Interviewer: The target is the SUKH-4 immunity protein of a toxin-antitoxin system from Enterobacterales.

Target sequence: MEITERHNFTRFPYSYEVRENGDINNGGFDLIQSPEKINDIHEIAEFPWFKDFISAVNGKNGVFMTLGCTIGLDNESLFGYVDFSARPGTSGEIKEYLVNLDVHFYEYLSQAIPEEEIQQQAIQYAQQTLLWLASPFEIYGESYSKVNLTFGARQQDGLKWAFEHLSYFLTEYFPSKLIPKK

Starting minibinder: MKELAKILRKLNNILQDGENPKENLEELFKEFIEVAKNADDSEETKRYIAEIEFAFFIMDELVNSSDEKERRKLRIKLIRLIYYMLADFKKNNY

Modelled complex:
Amino acid sequence: MEITERHNFTRFPYSYEVRENGDINNGGFDLIQSPEKINDIHEIAEFPWFKDFISAVNGKNGVFMTLGCTIGLDNESLFGYVDFSARPGTSGEIKEYLVNLDVHFYEYLSQAIPEEEIQQQAIQYAQQTLLWLASPFEIYGESYSKVNLTFGARQQDGLKWAFEHLSYFLTEYFPSKLIPKK
Amino acid sequence: MKELAKILRKLNNILQDGENPKENLEELFKEFIEVAKNADDSEETKRYIAEIEFAFFIMDELVNSSDEKERRKLRIKLIRLIYYMLADFKKNNY
Repeated sequence: MEITERHNFTRFPYSYEVRENGDINNGGFDLIQSPEKINDIHEIAEFPWFKDFISAVNGKNGVFMTLGCTIGLDNESLFGYVDFSARPGTSGEIKEYLVNLDVHFYEYLSQAIPEEEIQQQAIQYAQQTLLWLASPFEIYGESYSKVNLTFGARQQDGLKWAFEHLSYFLTEYFPSKLIPKK
Repeated sequence: MKELAKILRKLNNILQDGENPKENLEELFKEFIEVAKNADDSEETKRYIAEIEFAFFIMDELVNSSDEKERRKLRIKLIRLIYYMLADFKKNNY
């Protein structure tokens, strides 16, 4: 995925303070420590599948965490982003995979969808719908990459499908690949 | 065109970061102006310069707005604009 080189370095968690210009935290709560704060991200309430994705990634035993998100309609089309990264204290191996996580996600999709024609259409749709970007970031005093997913679609069902696969990938498939079961 | 793509990716990062957006935006805009001055004269390049300039205007309006509902509308409009440009740059390997 593409990487930003800017030294302008943001830190997680974000401040809750309303700034002089009315700036408000854009879903950048620590949802591992304070899961109930997901209800303070008011824009995601209209999209239960996106709320479910945010909740799942921040689950008790997960290896990833969300750092910020938004979602909304513009001219009948749906747009948004989600930022996520590896949790502080996870292995350096997981942190090394962050900048190539898109490659691993599309490998997962190729295995999850056995019908070759449907598989190719699904991967093409996901590649067009999800735009992956990595940037330097500080998480509780540890410095490594965050992943940004910027997304857009004309219809909610396609995004719902993509985020359901991404949820399983981030919470089940990819973690099990790094810590193989017997 | 790769330099314009770098500017767009940095603007996208400022949009998502909550920290000092006004100062970061001013610094990046100066960088954008230098990149735009040194760009080629092709119609494609002029179009992307105009679109990125428009994205900067929306971002400036966003950071100066105090109304939460207006800010959410501007943020989504800006994400839409950035999304289509990022998609184009990915297609062309910029």

Designer: All structures and binding effects here are computed, not measured.

Interviewer: Is the binder mutation Y83H likely to gain or lose affinity?

Designer: It is predicted to lose affinity. In binder helix 4, Tyr83 lies against the target's Phe79, Leu131 and Thr150 to Gly152, and hydrogen-bonds to the backbones of Gln128 and Gly152. Histidine gains a bond to Thr150 but loses the Phe79 contact and the Gly152 bond. The smaller ring probably fills this site less well, so tyrosine stays.

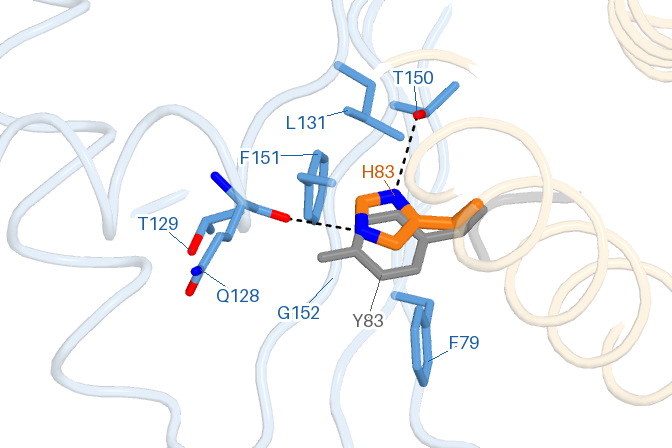
Y83H near target Phe79, Leu131 and Gly152, with the old side chain gray, the new one orange and target residues blue. These views use one predicted model apiece and draw its polar contacts as dashes; the text follows the consensus of the predictions, so the two can differ.

Interviewer: Does K6M improve recognition of the target?

Designer: No, predicted recognition is about the same. Lys6, in binder helix 1, only grazes the target's Glu5, and methionine rests against Thr4 instead. One peripheral contact seems as good as the other, and we keep lysine.

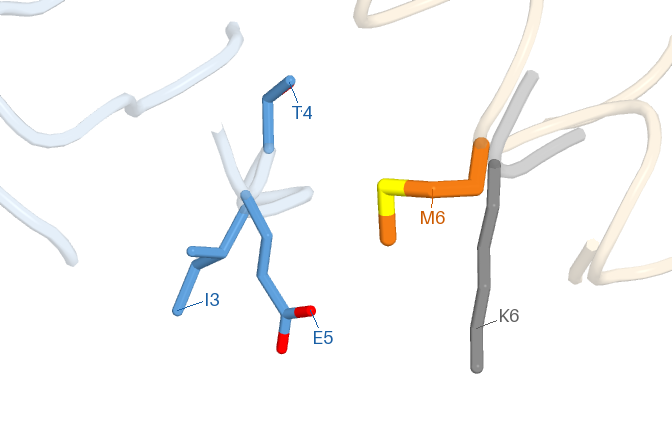
K6M beside target Thr4 and Glu5.

Interviewer: Help me understand the combined effect of K10E, E31D, S66N and K90Y.

Designer: Predicted recognition suffers badly, with no reliable placement of the binder. Previously, its Lys10 touched target Arg6, Ser66 touched Asn21, and Lys90 hydrogen-bonded to the Gln127 backbone, while Glu31 had no lasting partner. The charge reversal or the bulky tyrosine could be responsible, but this step cannot separate them.

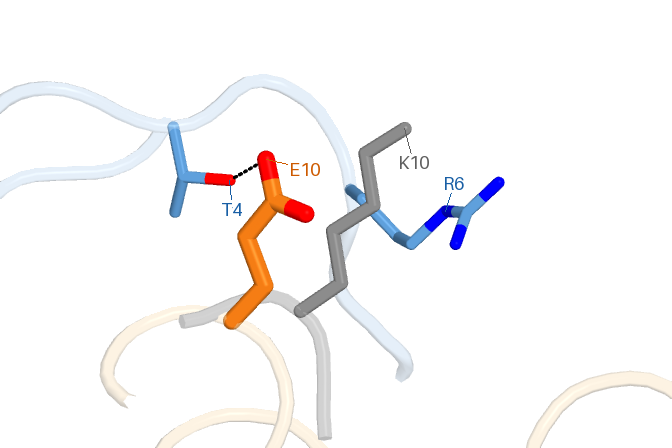
K10E near target Thr4 and Arg6.

Interviewer: Would V63H count as an affinity-maturing change?

Designer: No, computed affinity stays flat. Val63, in binder helix 3, hydrogen-bonds to target Asn21 through its backbone, whereas histidine only brushes that residue. Bonds appearing elsewhere, including binder Lys77 to target Asp74, may compensate. The best design so far is unchanged.

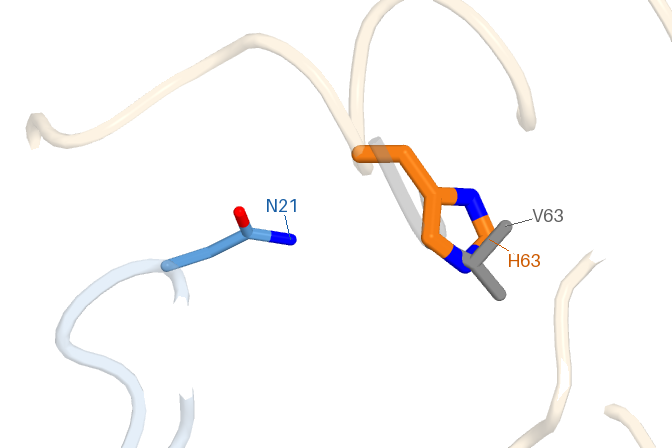
V63H beside target Asn21.

Interviewer: Would you expect a gain or a loss from K22R, E27Q, E68R and R71I together?

Designer: Likely neither, so they are not kept. The binder gives up the salt bridges from Glu27 to target Arg6 and from Arg71 to target Asp23. In exchange, its Arg68 bonds to the target's Gly22 backbone and Ile71 leans on Asn21. Position 22 of the binder stays unengaged. Those salt bridges appear replaceable, at least in this combination.

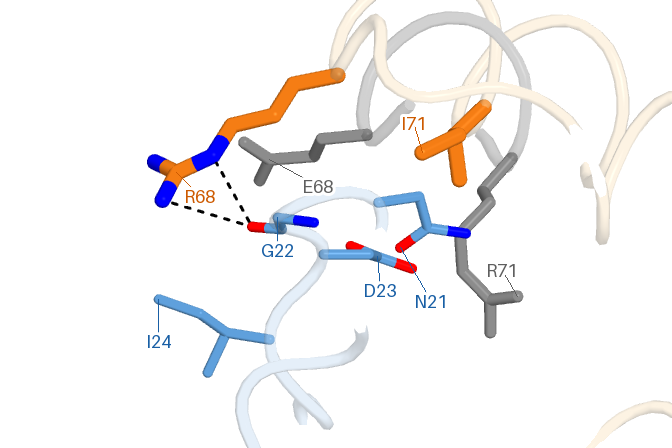
R71I and E68R near target Asn21, Gly22 and Asp23.

Interviewer: Does I76Y confer better recognition?

Designer: No, predicted recognition worsens sharply, and no dependable complex emerges. Ile76, in binder helix 4, nestles against the target strand at Ile71, Gly72 and Asp74. A glycine lets a neighbouring helix come very close, and I infer that there is too little room for a tyrosine ring.

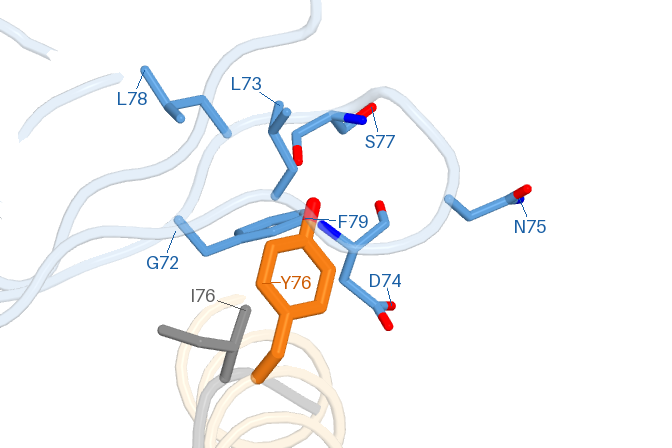
I76Y overlaid on the earlier design's pose, near target Gly72, Asp74 and Phe79.

Interviewer: How does R80H affect recognition?

Designer: It suffers greatly in the prediction. Arg80, a turn further along helix 4, lies against target Phe79 and forms a salt bridge with Asp74. Histidine still touches Phe79 and hydrogen-bonds to Asp74, but the salt bridge goes, as does binder Ile76's contact with Asp74. Being shorter and mostly uncharged, histidine is probably a poor substitute here.

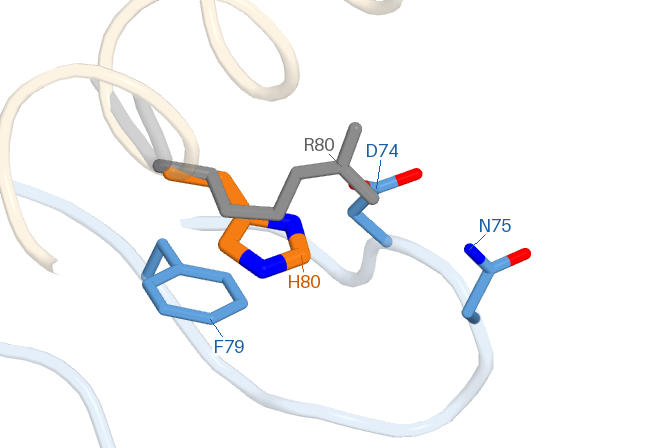
R80H with target Asp74 and Phe79.

Interviewer: Would S65T mature affinity?

Designer: No, predicted affinity hardly moves. Ser65 sits in a binder loop, just within reach of target Asn21, and threonine makes no consistent contact. An extra methyl group seems to matter little this far out, and serine stays.

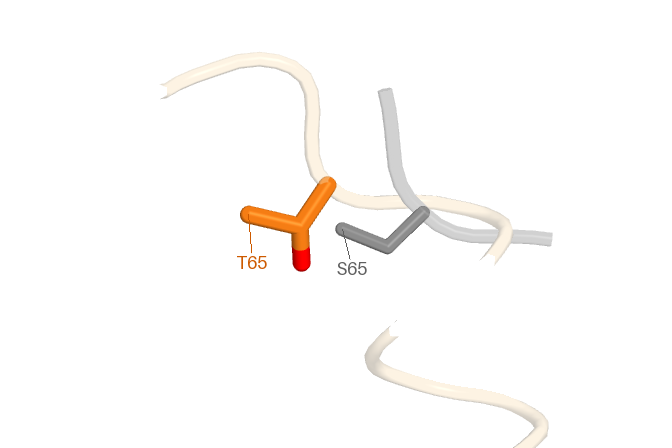
S65T, with no target residue close enough to be drawn.

Interviewer: Assess D17E, E27H, S65V and I79V as a set.

Designer: A large loss of affinity is likely, as the binder finds no convincing position. Its Asp17 had touched target Thr10, Glu27 had paired with Arg6, and Ser65 had grazed Asn21. Ile79, in helix 4, had covered the target strand from Phe79 to Tyr81. With several regions disturbed, no single mutation can be blamed.

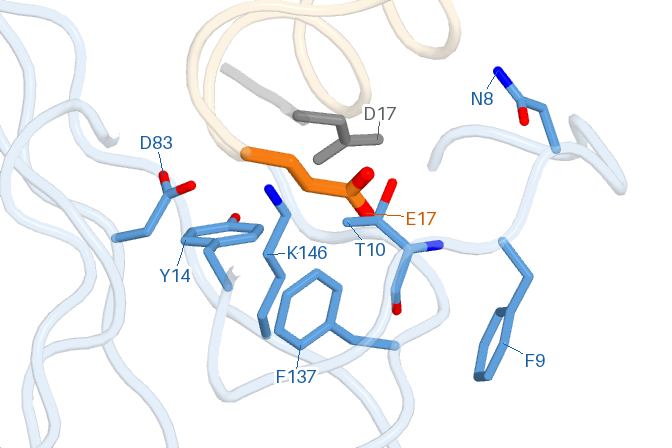
D17E overlaid on the earlier design's pose, near target Phe9, Thr10 and Lys146.

Interviewer: Do R9L, P21S, S66D and Y83A improve recognition?

Designer: No, predicted recognition is far worse, without a trustworthy binding arrangement. Leucine cannot keep binder Arg9's salt bridge to target Glu2, and alanine removes the Tyr83 ring. Binder Pro21 and Ser66 had lesser contacts, with target Arg19 and Asn21. Given the histidine result, I suspect losing Tyr83 contributes, though it is not isolated here.

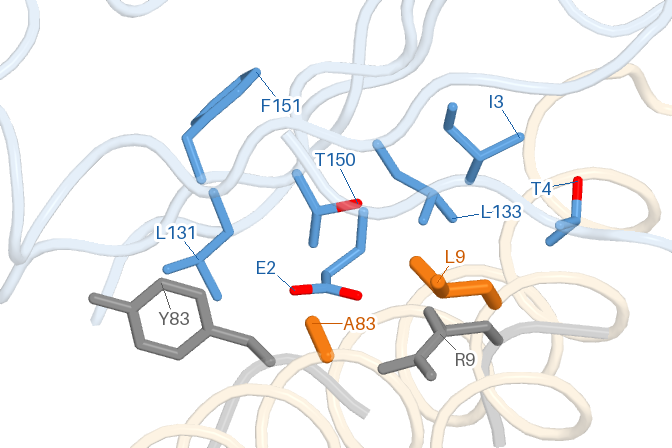
Y83A and R9L overlaid on the earlier design's pose, near target Glu2, Leu131 and Phe151.

Interviewer: I wonder what R75K does to recognition.

Designer: Predicted recognition improves, and this becomes the best design so far. Arg75, in binder helix 4, scarcely reaches target Thr70. Lysine instead lies against target Tyr81 and hydrogen-bonds to it. The charge is unchanged, so the slimmer end of the side chain may simply fit better.

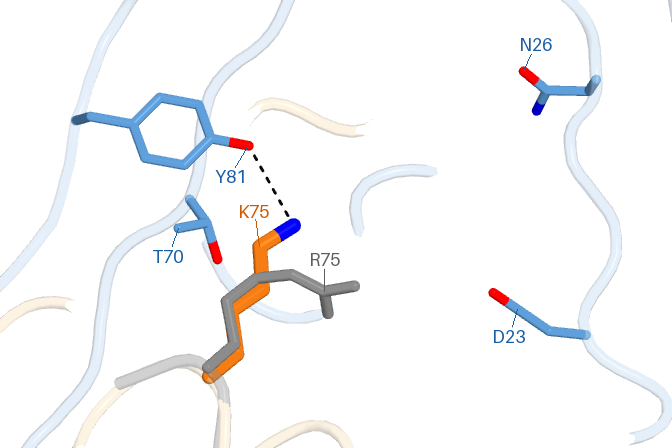
R75K among target Asp23, Asn26, Thr70 and Tyr81.

Interviewer: With Lys75 in place, would R9E be affinity-maturing?

Designer: No, it severely erodes predicted affinity, leaving no credible complex. Arg9, in binder helix 1, pairs with target Glu2 and rests on Leu133. Glutamate puts a negative charge opposite another, plausibly turning attraction into repulsion.

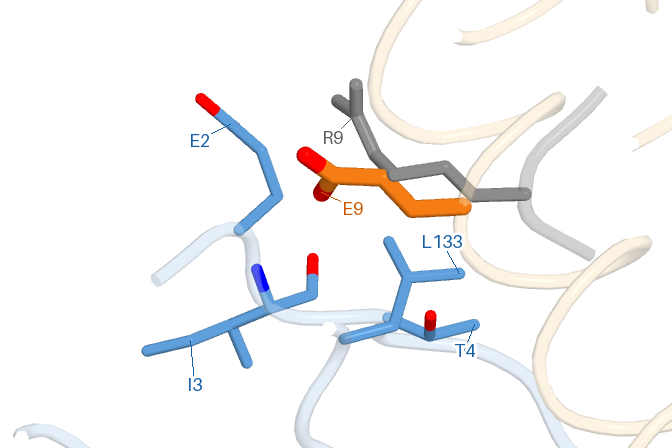
R9E overlaid on the earlier design's pose, near target Glu2 and Leu133.

Interviewer: Are N12Q, D17E, K77R and K90L likely to gain or lose affinity?

Designer: They are likely to lose a great deal, and the docking becomes uncertain. Binder Asn12 had hydrogen-bonded to target Asn148, and Asp17 had paired with Arg19. Lys77 and Lys90 only skimmed the target, near Asp74 and Gln127 respectively. Lengthening a side chain can misplace its polar tip, and D17E has featured in a heavy loss before, but never alone.

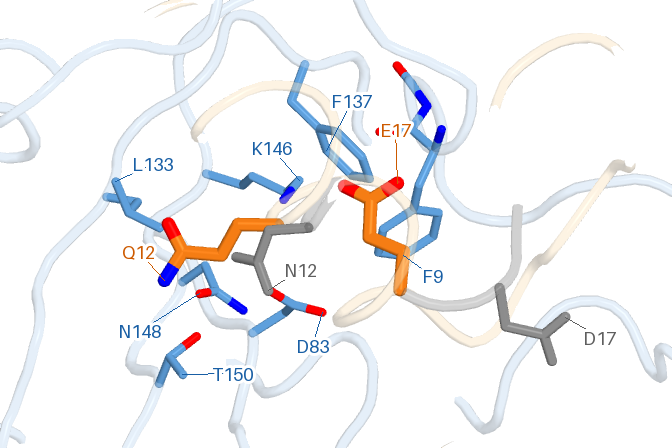
D17E and N12Q overlaid on the earlier design's pose, near target Thr10, Lys146 and Asn148.

Interviewer: Does combining N20R, V63Q, K77Y and A87I help recognition?

Designer: No, predicted recognition falls steeply, with no well-defined complex. Binder Ala87 had sat against target Leu131, where isoleucine might crowd the interface. That is only a guess, since this step also replaces Val63, whose backbone bonded to target Asn21, along with Asn20 and Lys77, which lightly touched target Glu17 and Asp74.

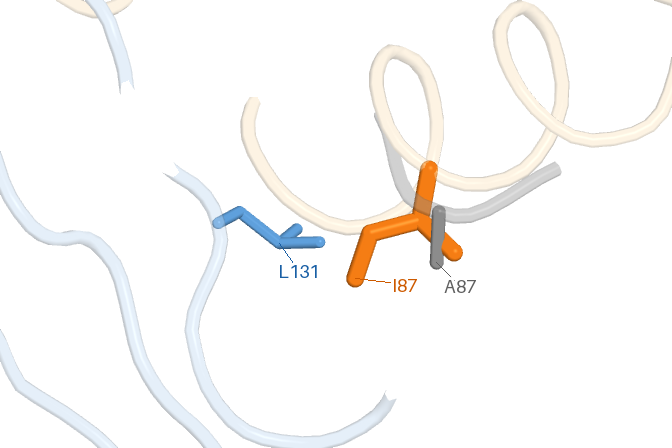
A87I overlaid on the earlier design's pose, beside target Leu131.

Interviewer: Take me through the effect of Q16R, D17N, E19Q and V63L.

Designer: Recognition is predicted to improve, and we carry all four forward. In binder helix 1, Arg16 keeps glutamine's contacts with target Tyr81, Asp83 and Asn148, while gaining a salt bridge to Asp83 and a hydrogen bond to Thr150. Asn17 trades a salt bridge with target Arg19 for bonds to Asn25 and Lys146.

There are costs too. Binder Gln19 gives up glutamate's bonds to target Arg11 and Ser15, Leu63 drifts from Asn21, and Lys75 loses its bond to Tyr81. The new pairing with Asp83 is an appealing explanation, but the credit belongs to the set.

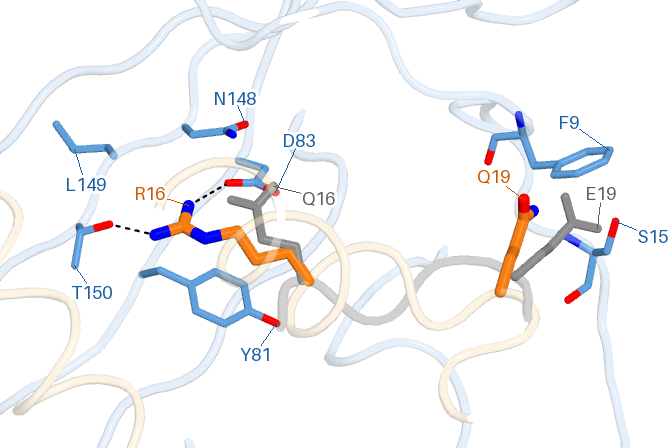
Q16R and E19Q near target Ser15, Tyr81, Asp83 and Thr150.

Interviewer: On that background, would I79V alone mature affinity?

Designer: No, computed affinity holds level, and isoleucine stays. Valine covers the same target residues, Phe79, Gly80 and Tyr81, so a slightly smaller branched side chain seems sufficient. That suggests I79V was not the sole cause of the earlier combined loss, although the background differs.

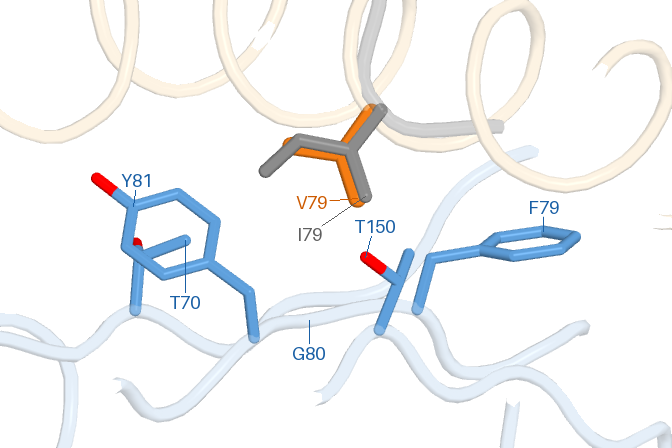
I79V against target Phe79, Gly80 and Tyr81.

Interviewer: Is Y83H likely to gain or lose affinity in the best design so far?

Designer: It is likely to lose heavily. Histidine still touches target Leu131, Thr150 and Phe151, but leaves Phe79 and makes neither of tyrosine's backbone hydrogen bonds. Nearby, binder Leu86 and Lys90 lose their contacts with target Leu133 and Gln127. Both backgrounds suggest that this site needs tyrosine's reach.

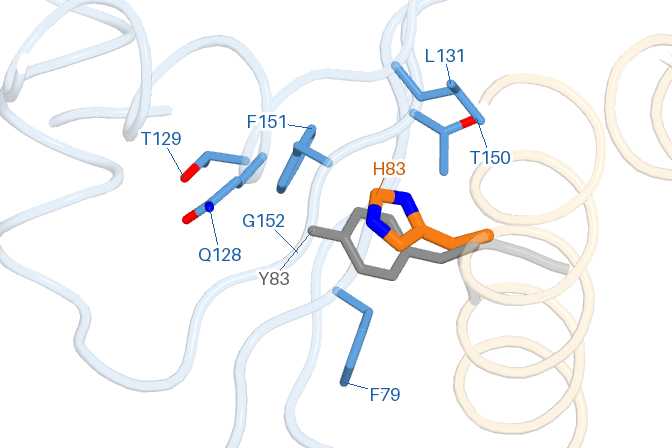
Y83H near target Phe79, Gln128, Leu131 and Gly152.

Interviewer: Do R9K, N13Q, K77L and K90F confer improved recognition?

Designer: No, predicted recognition is much worse. Binder Lys9 preserves arginine's contacts, including the salt bridge to target Glu2. Gln13 shifts its hydrogen bond from target Asn148 to Ser135, and Leu77 loses a faint contact with Asp74. Phe90 exchanges the bond to the target's Gln127 backbone for contact with Glu2, Leu131 and Leu133. Elsewhere, the binder's links to Lys146 and Asp23 disappear. Lost polar bonds may contribute, but the contacts do not clearly explain so large a drop.

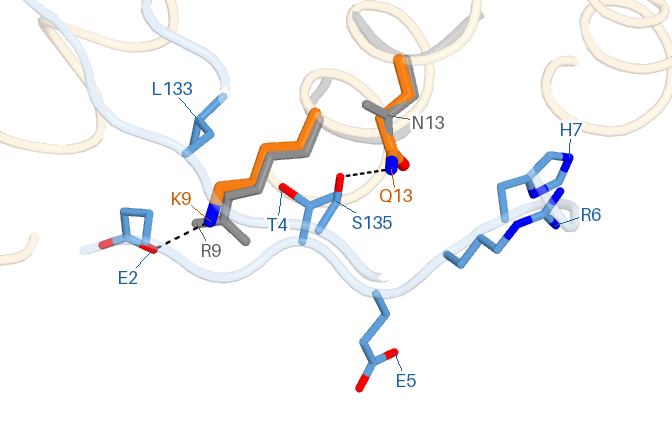
R9K and N13Q near target Glu2, Thr4, Leu133 and Ser135.

Interviewer: Which design comes out best overall?

Designer: The one carrying Q16R, D17N, E19Q, V63L and R75K, which is predicted to bind better than the start through a confidently modelled interface.

Its sequence is: MKELAKILRKLNNILRNGQNPKENLEELFKEFIEVAKNADDSEETKRYIAEIEFAFFIMDELLNSSDEKERRKLKIKLIRLIYYMLADFKKNNY

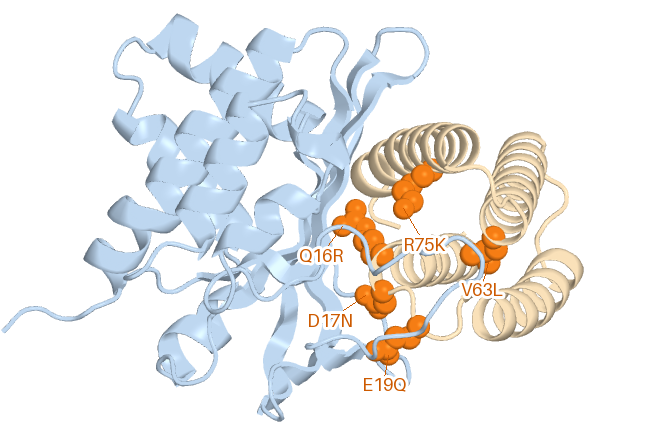
The final complex, with the target pale blue, the binder pale orange and side chains that differ from the start as orange spheres.

Interviewer: What does this target want from a binder?

Designer: The predictions favor helix 4 lying closely over the target strands around Gly72 and Phe79. That means a compact hydrophobic residue like isoleucine at binder position 76, isoleucine or valine at 79, arginine at 80 to pair with target Asp74, and tyrosine at 83 to combine ring contact with backbone hydrogen bonds. Lysine is preferred at 75, where it ends up bonding to target Asp23 and Asn26.

On helix 1, they favor a positive charge at position 9, facing target Glu2. Arg16 facing target Asp83 and Asn17 bonding to Lys146 are supported as part of a group. Binder positions 6, 63 and 65 look more forgiving.

The predictions argue against a bulky ring at 76, histidine at 80 or 83, and a negative charge at 9. Replacing binder Lys77 or Lys90 also deserves caution, though those losses always came alongside other mutations.